The binder covered a patch of 7,8-dihydroneopterin aldolase from Chloroflexota where a helix bearing a leucine among lysines and glutamates lay beside two tyrosines, one on a strand and one in a loop. All structures and binding effects described here were computed, and none has been checked by experiment.

Target sequence: MPIDLIKLEGMVFYGYHGVNEEEKLKGQKFVVDIDLFCDLSLAGKSDDLSDTINYSTVYRIAKEILEGESYNLLEALAEKIANSILSNWPRITVKIKISKPDVPIKGSFLSNAAIEITRKL

Starting minibinder, 65 residues: NALERLIEMVRRDPALLRLYHKFIREHAHERMREFFERGGESEEEEDEFIEEIIREFLEFAKEQQ

Predicted starting complex, target first:
């Protein structure tokens, strides 16, 4: 796995994902963090956008999925994002974290609940 | 409240959830995003906003019968 990476951190979306009815109807905030592991040395020498991953495109992928169809599980959302990213850049490794900062567990002291996956083709 | 009423309705008719999400996508998406991107709203203000959206959905749903 390359040492270099591009990070998109703290992308906030409002969505209707979750297994609980309140989550499906009221919605909540989701925070997405994405790490794209790829060699950045060529872009660093060329100063050319075509030699790197356009992170605006990665943001739009995450946005479309988080603001699209409702899913029961964060794992499903993360898998869909990873698959879309890897279809665009098949040779990278991608790490996706999705967090629920407003955890709907009654009586809990959690600050958030999150899943994190790593995928490569 | 409207949220509690909608919860009961969806329990009796799960297909209503799909209609609700269609309504959100078609009629409320930009308002939801703008409201939550502003930030600084109290929990009460957020609850009132959600109640309004759900009431609008309930009117929309009557038209689909």
């Amino acid at each position: 796995m390359p040492i270099d990476l591009i990070k998109l951190e703290g992308m906030v979306f409002y969505g209707y994902h979750g297994v609980n009815e309140e989550e499906k109807l009221k919605g909540q905030k989701f925070v997405v963090d994405i790490d794209l592991f790829c060699d950045l040395s060529l872009a660093g020498k060329s100063d050319d956008l075509s030699d790197t991953i356009n992170y605006s495109t990665v943001y739009r992928i995450a946005k479309e999925i988080l603001e699209g169809e409702s899913y029961n599980l964060l794992e499903a959302l993360a898998e869909k994002i990873a698959n879309s990213i890897l279809s665009n850049w098949p040779r990278i490794t991608v790490k996706i974290k999705i967090s629920k900062p407003d955890v709907p567990i009654k009586g809990s002291f959690l600050s958030n609940a999150a899943i994190e996956i790593t995928r490569k083709l | 409240n409207a949220l509690e009423r909608l919860i009961e309705m969806v329990r009796r008719d799960p297909a209503l959830l799909r209609l609700y999400h269609k309504f959100i996508r078609e009629h409320a998406h930009e308002r939801m995003r703008e409201f939550f991107e502003r930030g600084g709203e109290s929990e009460e203000e957020e609850d009132e906003f959600i109640e309004e959206i759900i009431r609008e959905f309930l009117e929309f749903a009557k038209e689909q019968q």

In the starting model, the binder's first helix gathered Leu3, Leu6, Ile7 and Val10 around target Leu25. Its second helix ran across target Tyr14 and Tyr16 and reached Glu67, while its third met target Lys26. Each step made one replacement in the incumbent, the best design up to that point.

Step 1, I50E, was predicted to impair binding. Ile50, on the binder's third helix, had rested against target Lys26, whereas the glutamate only grazed it. No salt bridge formed despite the opposite charges, so the replacement probably gave up nonpolar contact with the lysine's hydrocarbon stem for little return. Ile50 stayed.

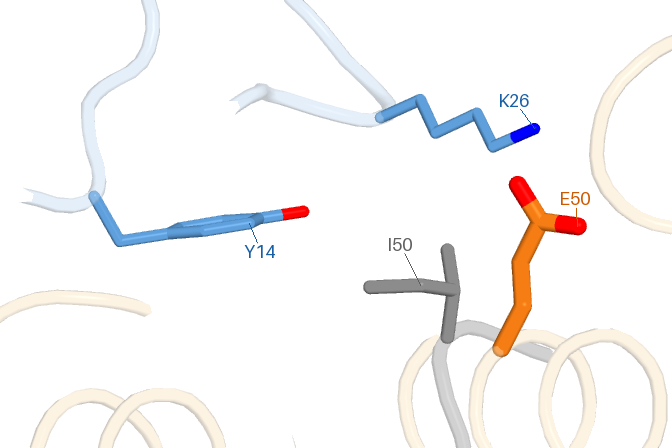
I50E is shown with the old side chain in gray, the new one in orange, and target Tyr14 and Lys26 in blue. Each close-up shows one of several predicted models, with close polar atoms joined by dashes; the text goes by what most predictions agree on, which may be fewer bonds.

Step 2, R33H, left predicted binding about the same. Arg33, on the binder's second helix, had sat near the like charge of target Lys63. Histidine removed that pairing and made only glancing contact with target Glu67. Any repulsion relieved was apparently minor or offset, and the starting design remained the incumbent.

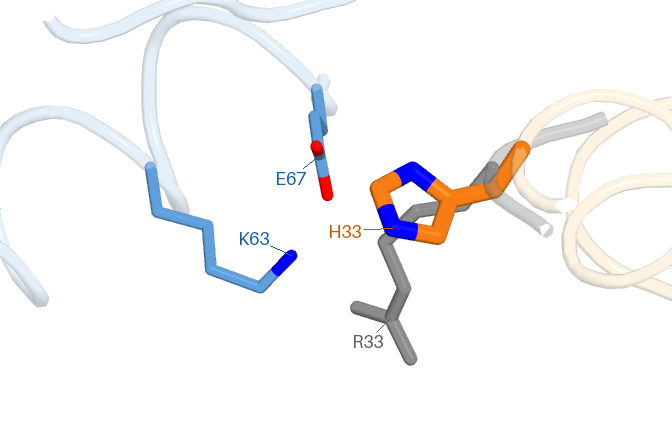
R33H is shown with target Lys63 and Glu67.

The calculation was indifferent to Y20M in step 3. On the binder's second helix, Tyr20 had lain against target Tyr16 and Leu25 and hydrogen-bonded to the Leu25 backbone. Methionine, lacking the ring and hydroxyl, merely brushed Leu25. Among several shifts elsewhere, binder His29 and Arg33 reached target Tyr14 and binder Phe36 reached target Lys26, which may have compensated. The replacement was not kept.

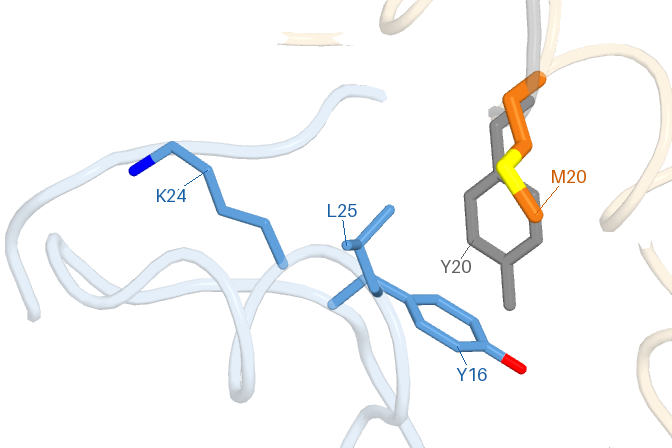
Y20M appears beside target Tyr16, Lys24 and Leu25.

In step 4, L3D made no appreciable difference to predicted binding. Leu3, near the start of the binder's first helix, had touched target Leu25 and Lys26. Aspartate let go of Leu25 but stayed against Lys26 and formed a salt bridge with it. Together with rearrangements around target Tyr14, this looked like an even trade, and Leu3 was retained.

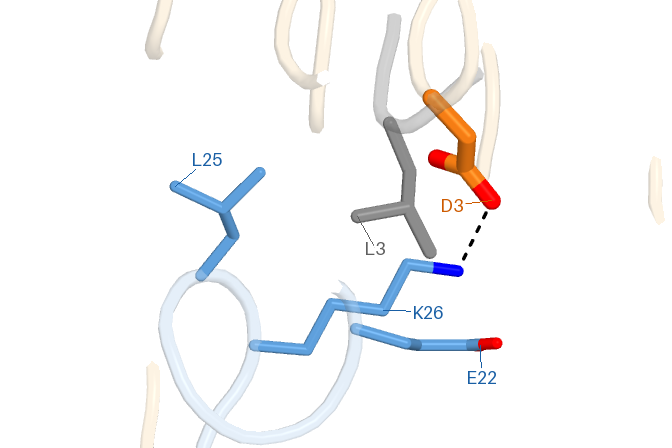
L3D is drawn with target Glu22, Leu25 and Lys26.

Step 5, V10T, was strongly favored by the calculation. Val10, in the binder's first helix, had pressed against target Leu25, which the similarly shaped but more polar threonine hardly reached. Binder Arg11 also lost its contact and salt bridge with target Glu21, and binder Leu17 left target Lys24. In exchange, binder His29 and Arg33 settled onto target Tyr14, and binder Met32 onto target Lys26.

A shift toward the second helix may have helped, but the same three contacts had appeared in step 4 without benefit, so they did not explain the size of the gain. The V10T design became the incumbent.

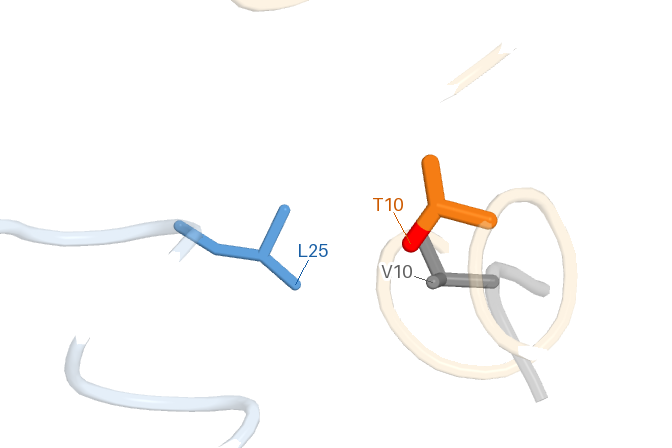
V10T is shown next to target Leu25.

Step 6, E46G, was predicted to impair binding severely. In the incumbent, Glu46 on the third helix formed a salt bridge with target Lys26, whereas glycine made no lasting contact. The three contacts gained in step 5 disappeared, and several from the starting model returned. Either the lost charge or glycine's tendency to loosen a helix could have contributed, and this step alone could not separate them. The replacement was discarded.

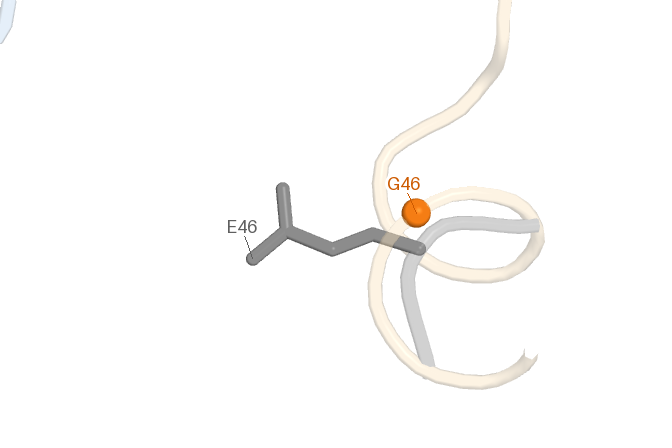
E46G is shown with the old binder laid onto the new pose and no target residue near enough to draw.

The calculation disfavored I7L in step 7. Ile7, in the binder's first helix, had contacted both Glu21 and Leu25 of the target, and leucine kept only Leu25. Binder Arg11 regained its salt bridge with target Glu21, but that did not make up the difference. Since the two side chains are isomers, the position of the branch probably mattered. Ile7 remained.

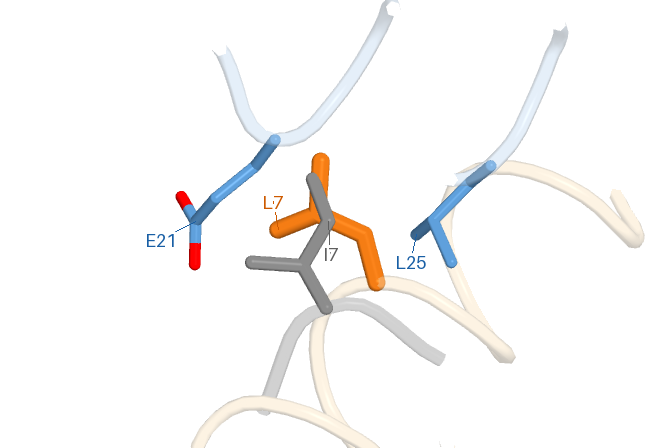
I7L appears with target Glu21 and Leu25.

Step 8, Y20R, was predicted to impair binding. Arginine stayed against target Leu25 and formed a salt bridge with target Glu21, but lost the tyrosine's hydrogen bond to the Leu25 backbone. Neighboring binder His21 lost both its contact with target Tyr16 and its hydrogen bond to the target Lys24 backbone, although binder His29 gained a bond to Tyr16. Because methionine had been tolerated here earlier, disturbance of His21 seemed a likelier cause than the missing hydroxyl. Tyr20 was kept.

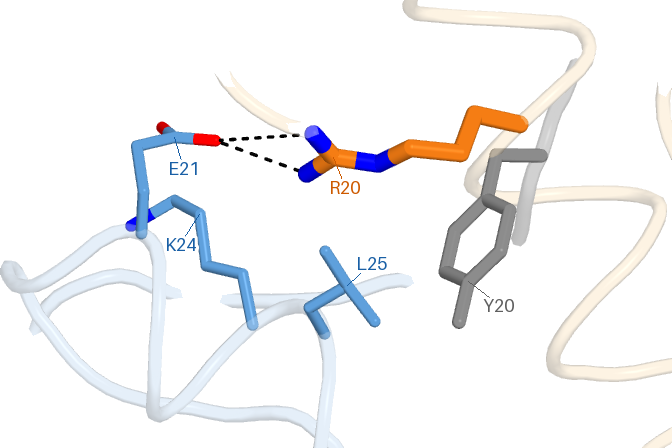
Y20R is drawn with target Glu21, Lys24 and Leu25.

In step 9, R33Q was heavily disfavored by the calculation. Glutamine lay against target Tyr14 as arginine had, so the direct contact offered no explanation. Farther along the second helix, binder Glu37 lost target Tyr14 and Lys29, and binder Phe36 moved from target Lys26 to Tyr14. Histidine had been neutral before V10T, suggesting that the cost was specific to glutamine or to the way this helix now sat. The incumbent stood.

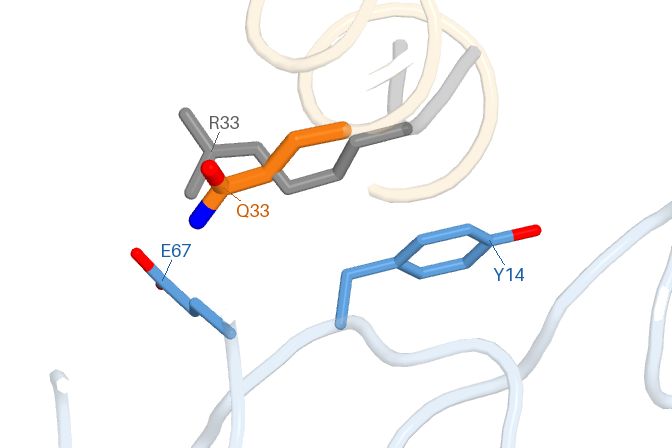
R33Q is shown beside target Tyr14 and Glu67.

Step 10, R25Y, was predicted to improve binding. Arg25, on the binder's second helix, had leaned on Gly68 in a target loop. Tyrosine instead lay against target Tyr16 and Glu67, and binder His29 gained both close contact and a hydrogen bond with Tyr16. The broad, rigid ring plausibly helped enclose that target tyrosine and position the histidine beside it. R25Y was carried forward with V10T as the new incumbent.

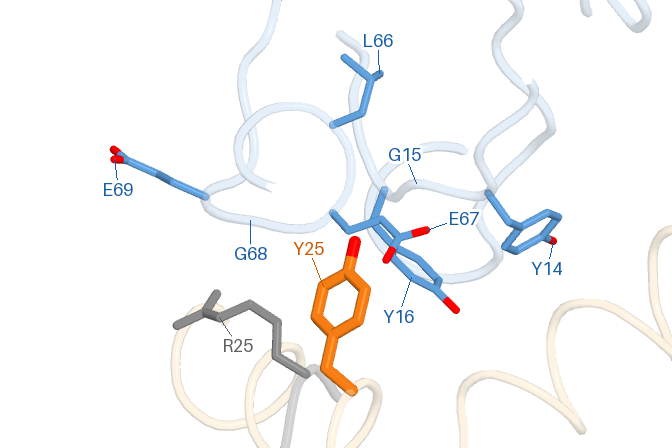
R25Y appears among target Tyr14, Gly15, Tyr16 and the stretch from Leu66 to Glu69.

Step 11 repeated L3D, which this time was predicted to impair binding greatly. Binder Leu3 now spanned target Glu22, Leu25 and Lys26. Aspartate offered only a salt bridge to Lys26, and a new contact between binder Ile50 and that lysine did not rescue it. Compared with step 4, the leucine had more to lose and the aspartate no longer nestled against the lysine, which may explain the different outcomes. Leu3 stayed.

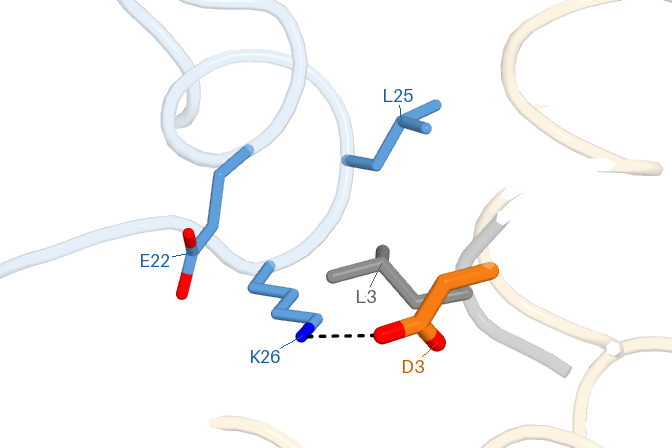
L3D is shown against target Glu22, Leu25 and Lys26.

Predicted binding was essentially unchanged by E46L in step 12. Leucine gave up the salt bridge to target Lys26 and found no stable partner, while binder Leu3 slipped off target Leu25. The bridge thus seemed dispensable in this incumbent. Since leucine suits a helix and glycine does not, the penalty in step 6 more likely came from backbone flexibility, though the two steps began from different designs. Glu46 was retained.

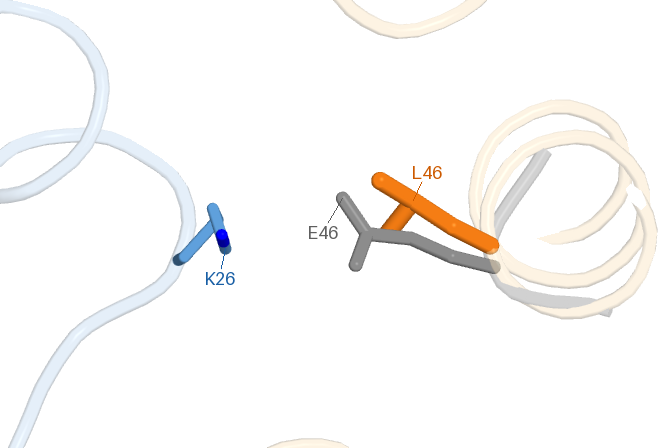
E46L is drawn with target Lys26.

Step 13, F36M, was neutral in the calculation. Phe36, on the binder's second helix, had rested on target Lys26, and methionine did the same. A sizable nonpolar side chain seemed sufficient there, with or without a ring. The incumbent was unchanged.

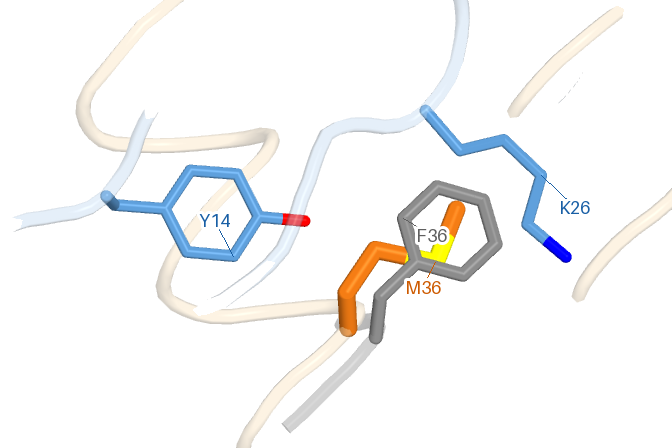
F36M appears with target Tyr14 and Lys26.

In step 14, R11S had little effect on predicted binding. Arg11, in the binder's first helix, only skimmed target Glu21 in the incumbent, as did serine. With the original salt bridge already gone, shortening the side chain presumably removed little of use. The replacement was not adopted.

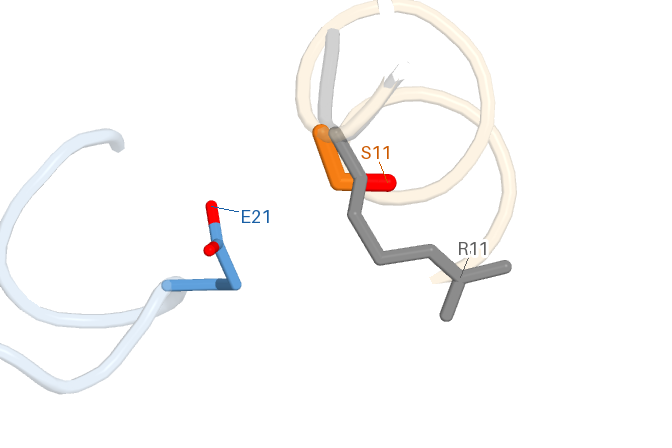
R11S is shown near target Glu21.

Step 15, L3F, came out about level with the incumbent in the calculation. Phenylalanine preserved the leucine's contacts with target Glu22, Leu25 and Lys26 and extended to Glu21. The site apparently had room for a larger hydrophobic group but did not reward it, and Leu3 remained.

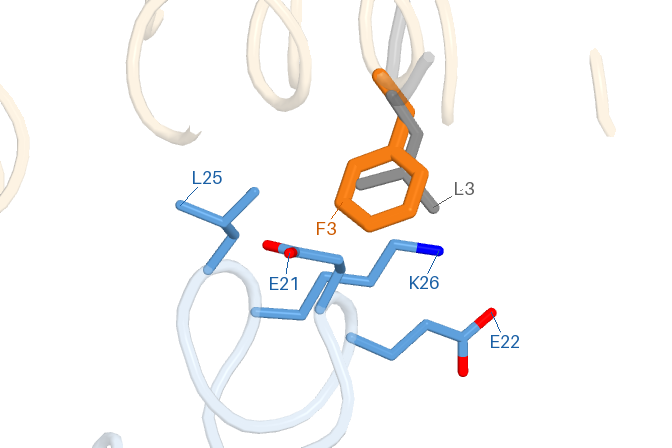
L3F is drawn with target Glu21, Glu22, Leu25 and Lys26.

The calculation disfavored L6I in step 16. Leu6, in the binder's first helix, had sat firmly against target Leu25, which isoleucine scarcely touched. Branching closer to the backbone probably left the side chain poorly placed to reach it. New contacts from binder Phe36 to target Tyr14 and from binder Ile50 to target Lys26 did not compensate, so Leu6 was kept.

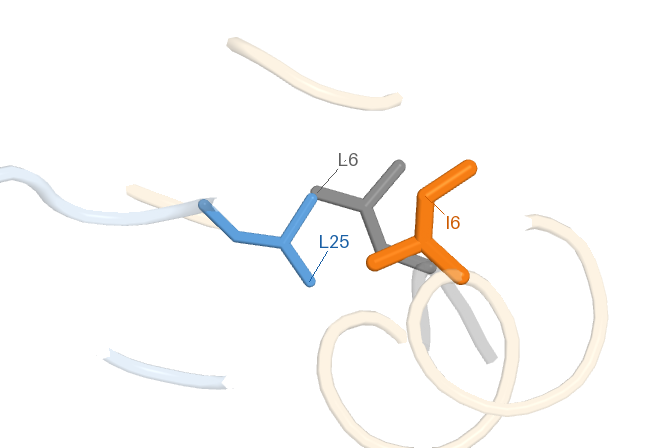
L6I appears next to target Leu25.

Step 17, H29R, was predicted to impair binding sharply. His29, on the binder's second helix, had contacted target Tyr14 and Tyr16 and hydrogen-bonded to the latter. Arginine lost all of this, forming a salt bridge with target Glu67 while approaching the positive charge of target Lys63. The compact polar ring apparently suited the two tyrosines much better than a long cationic chain did. The replacement was rejected.

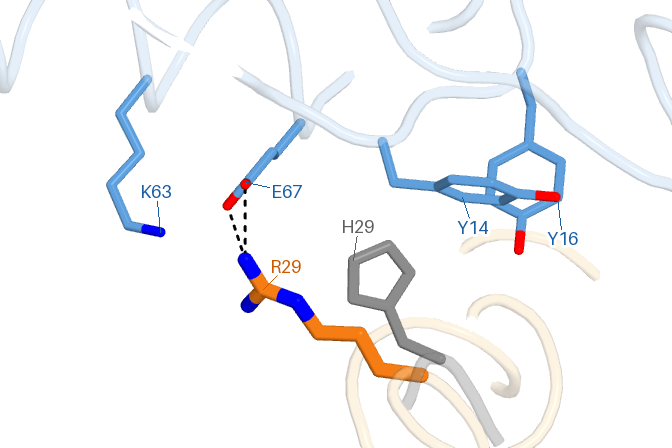
H29R is shown with target Tyr14, Tyr16, Lys63 and Glu67.

The best design overall was V10T+R25Y. The calculation favored it over the starting design by a wide margin, and its interface was modeled with confidence.

Final sequence: NALERLIEMTRRDPALLRLYHKFIYEHAHERMREFFERGGESEEEEDEFIEEIIREFLEFAKEQQ

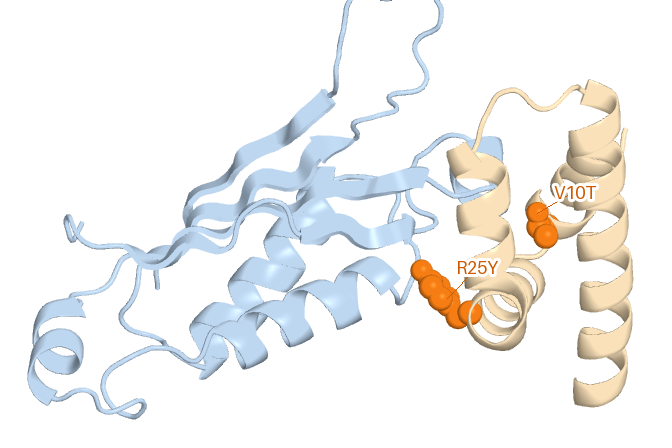
The whole final complex is shown with the target in pale blue, the binder in pale orange, and the side chains changed by V10T+R25Y as orange spheres.

Taken together, the predictions favored a binder that held two neighboring patches. Around target Leu25, they preferred hydrophobic side chains of particular shapes: leucine or phenylalanine at binder position 3, leucine at 6 and isoleucine at 7, with threonine rather than valine at nearby position 10. Around target Tyr14 and Tyr16, they favored rings at binder Tyr25 and His29, the latter supplying a hydrogen bond, and arginine over glutamine at 33. Binder His21, Ile24 and Met32 also contacted target Tyr16, but were never varied.

Methionine at binder position 20 or 36, serine at 11 and leucine at 46 were each tolerated where tried. The predictions argued against glycine at 46, against swapping leucine and isoleucine at 6 or 7, and against glutamate at 50. They also gave no reward for trading a close fit for a salt bridge: new charge pairs from positions 3, 20 and 29 were at best neutral, despite the many charged residues on this face of the target.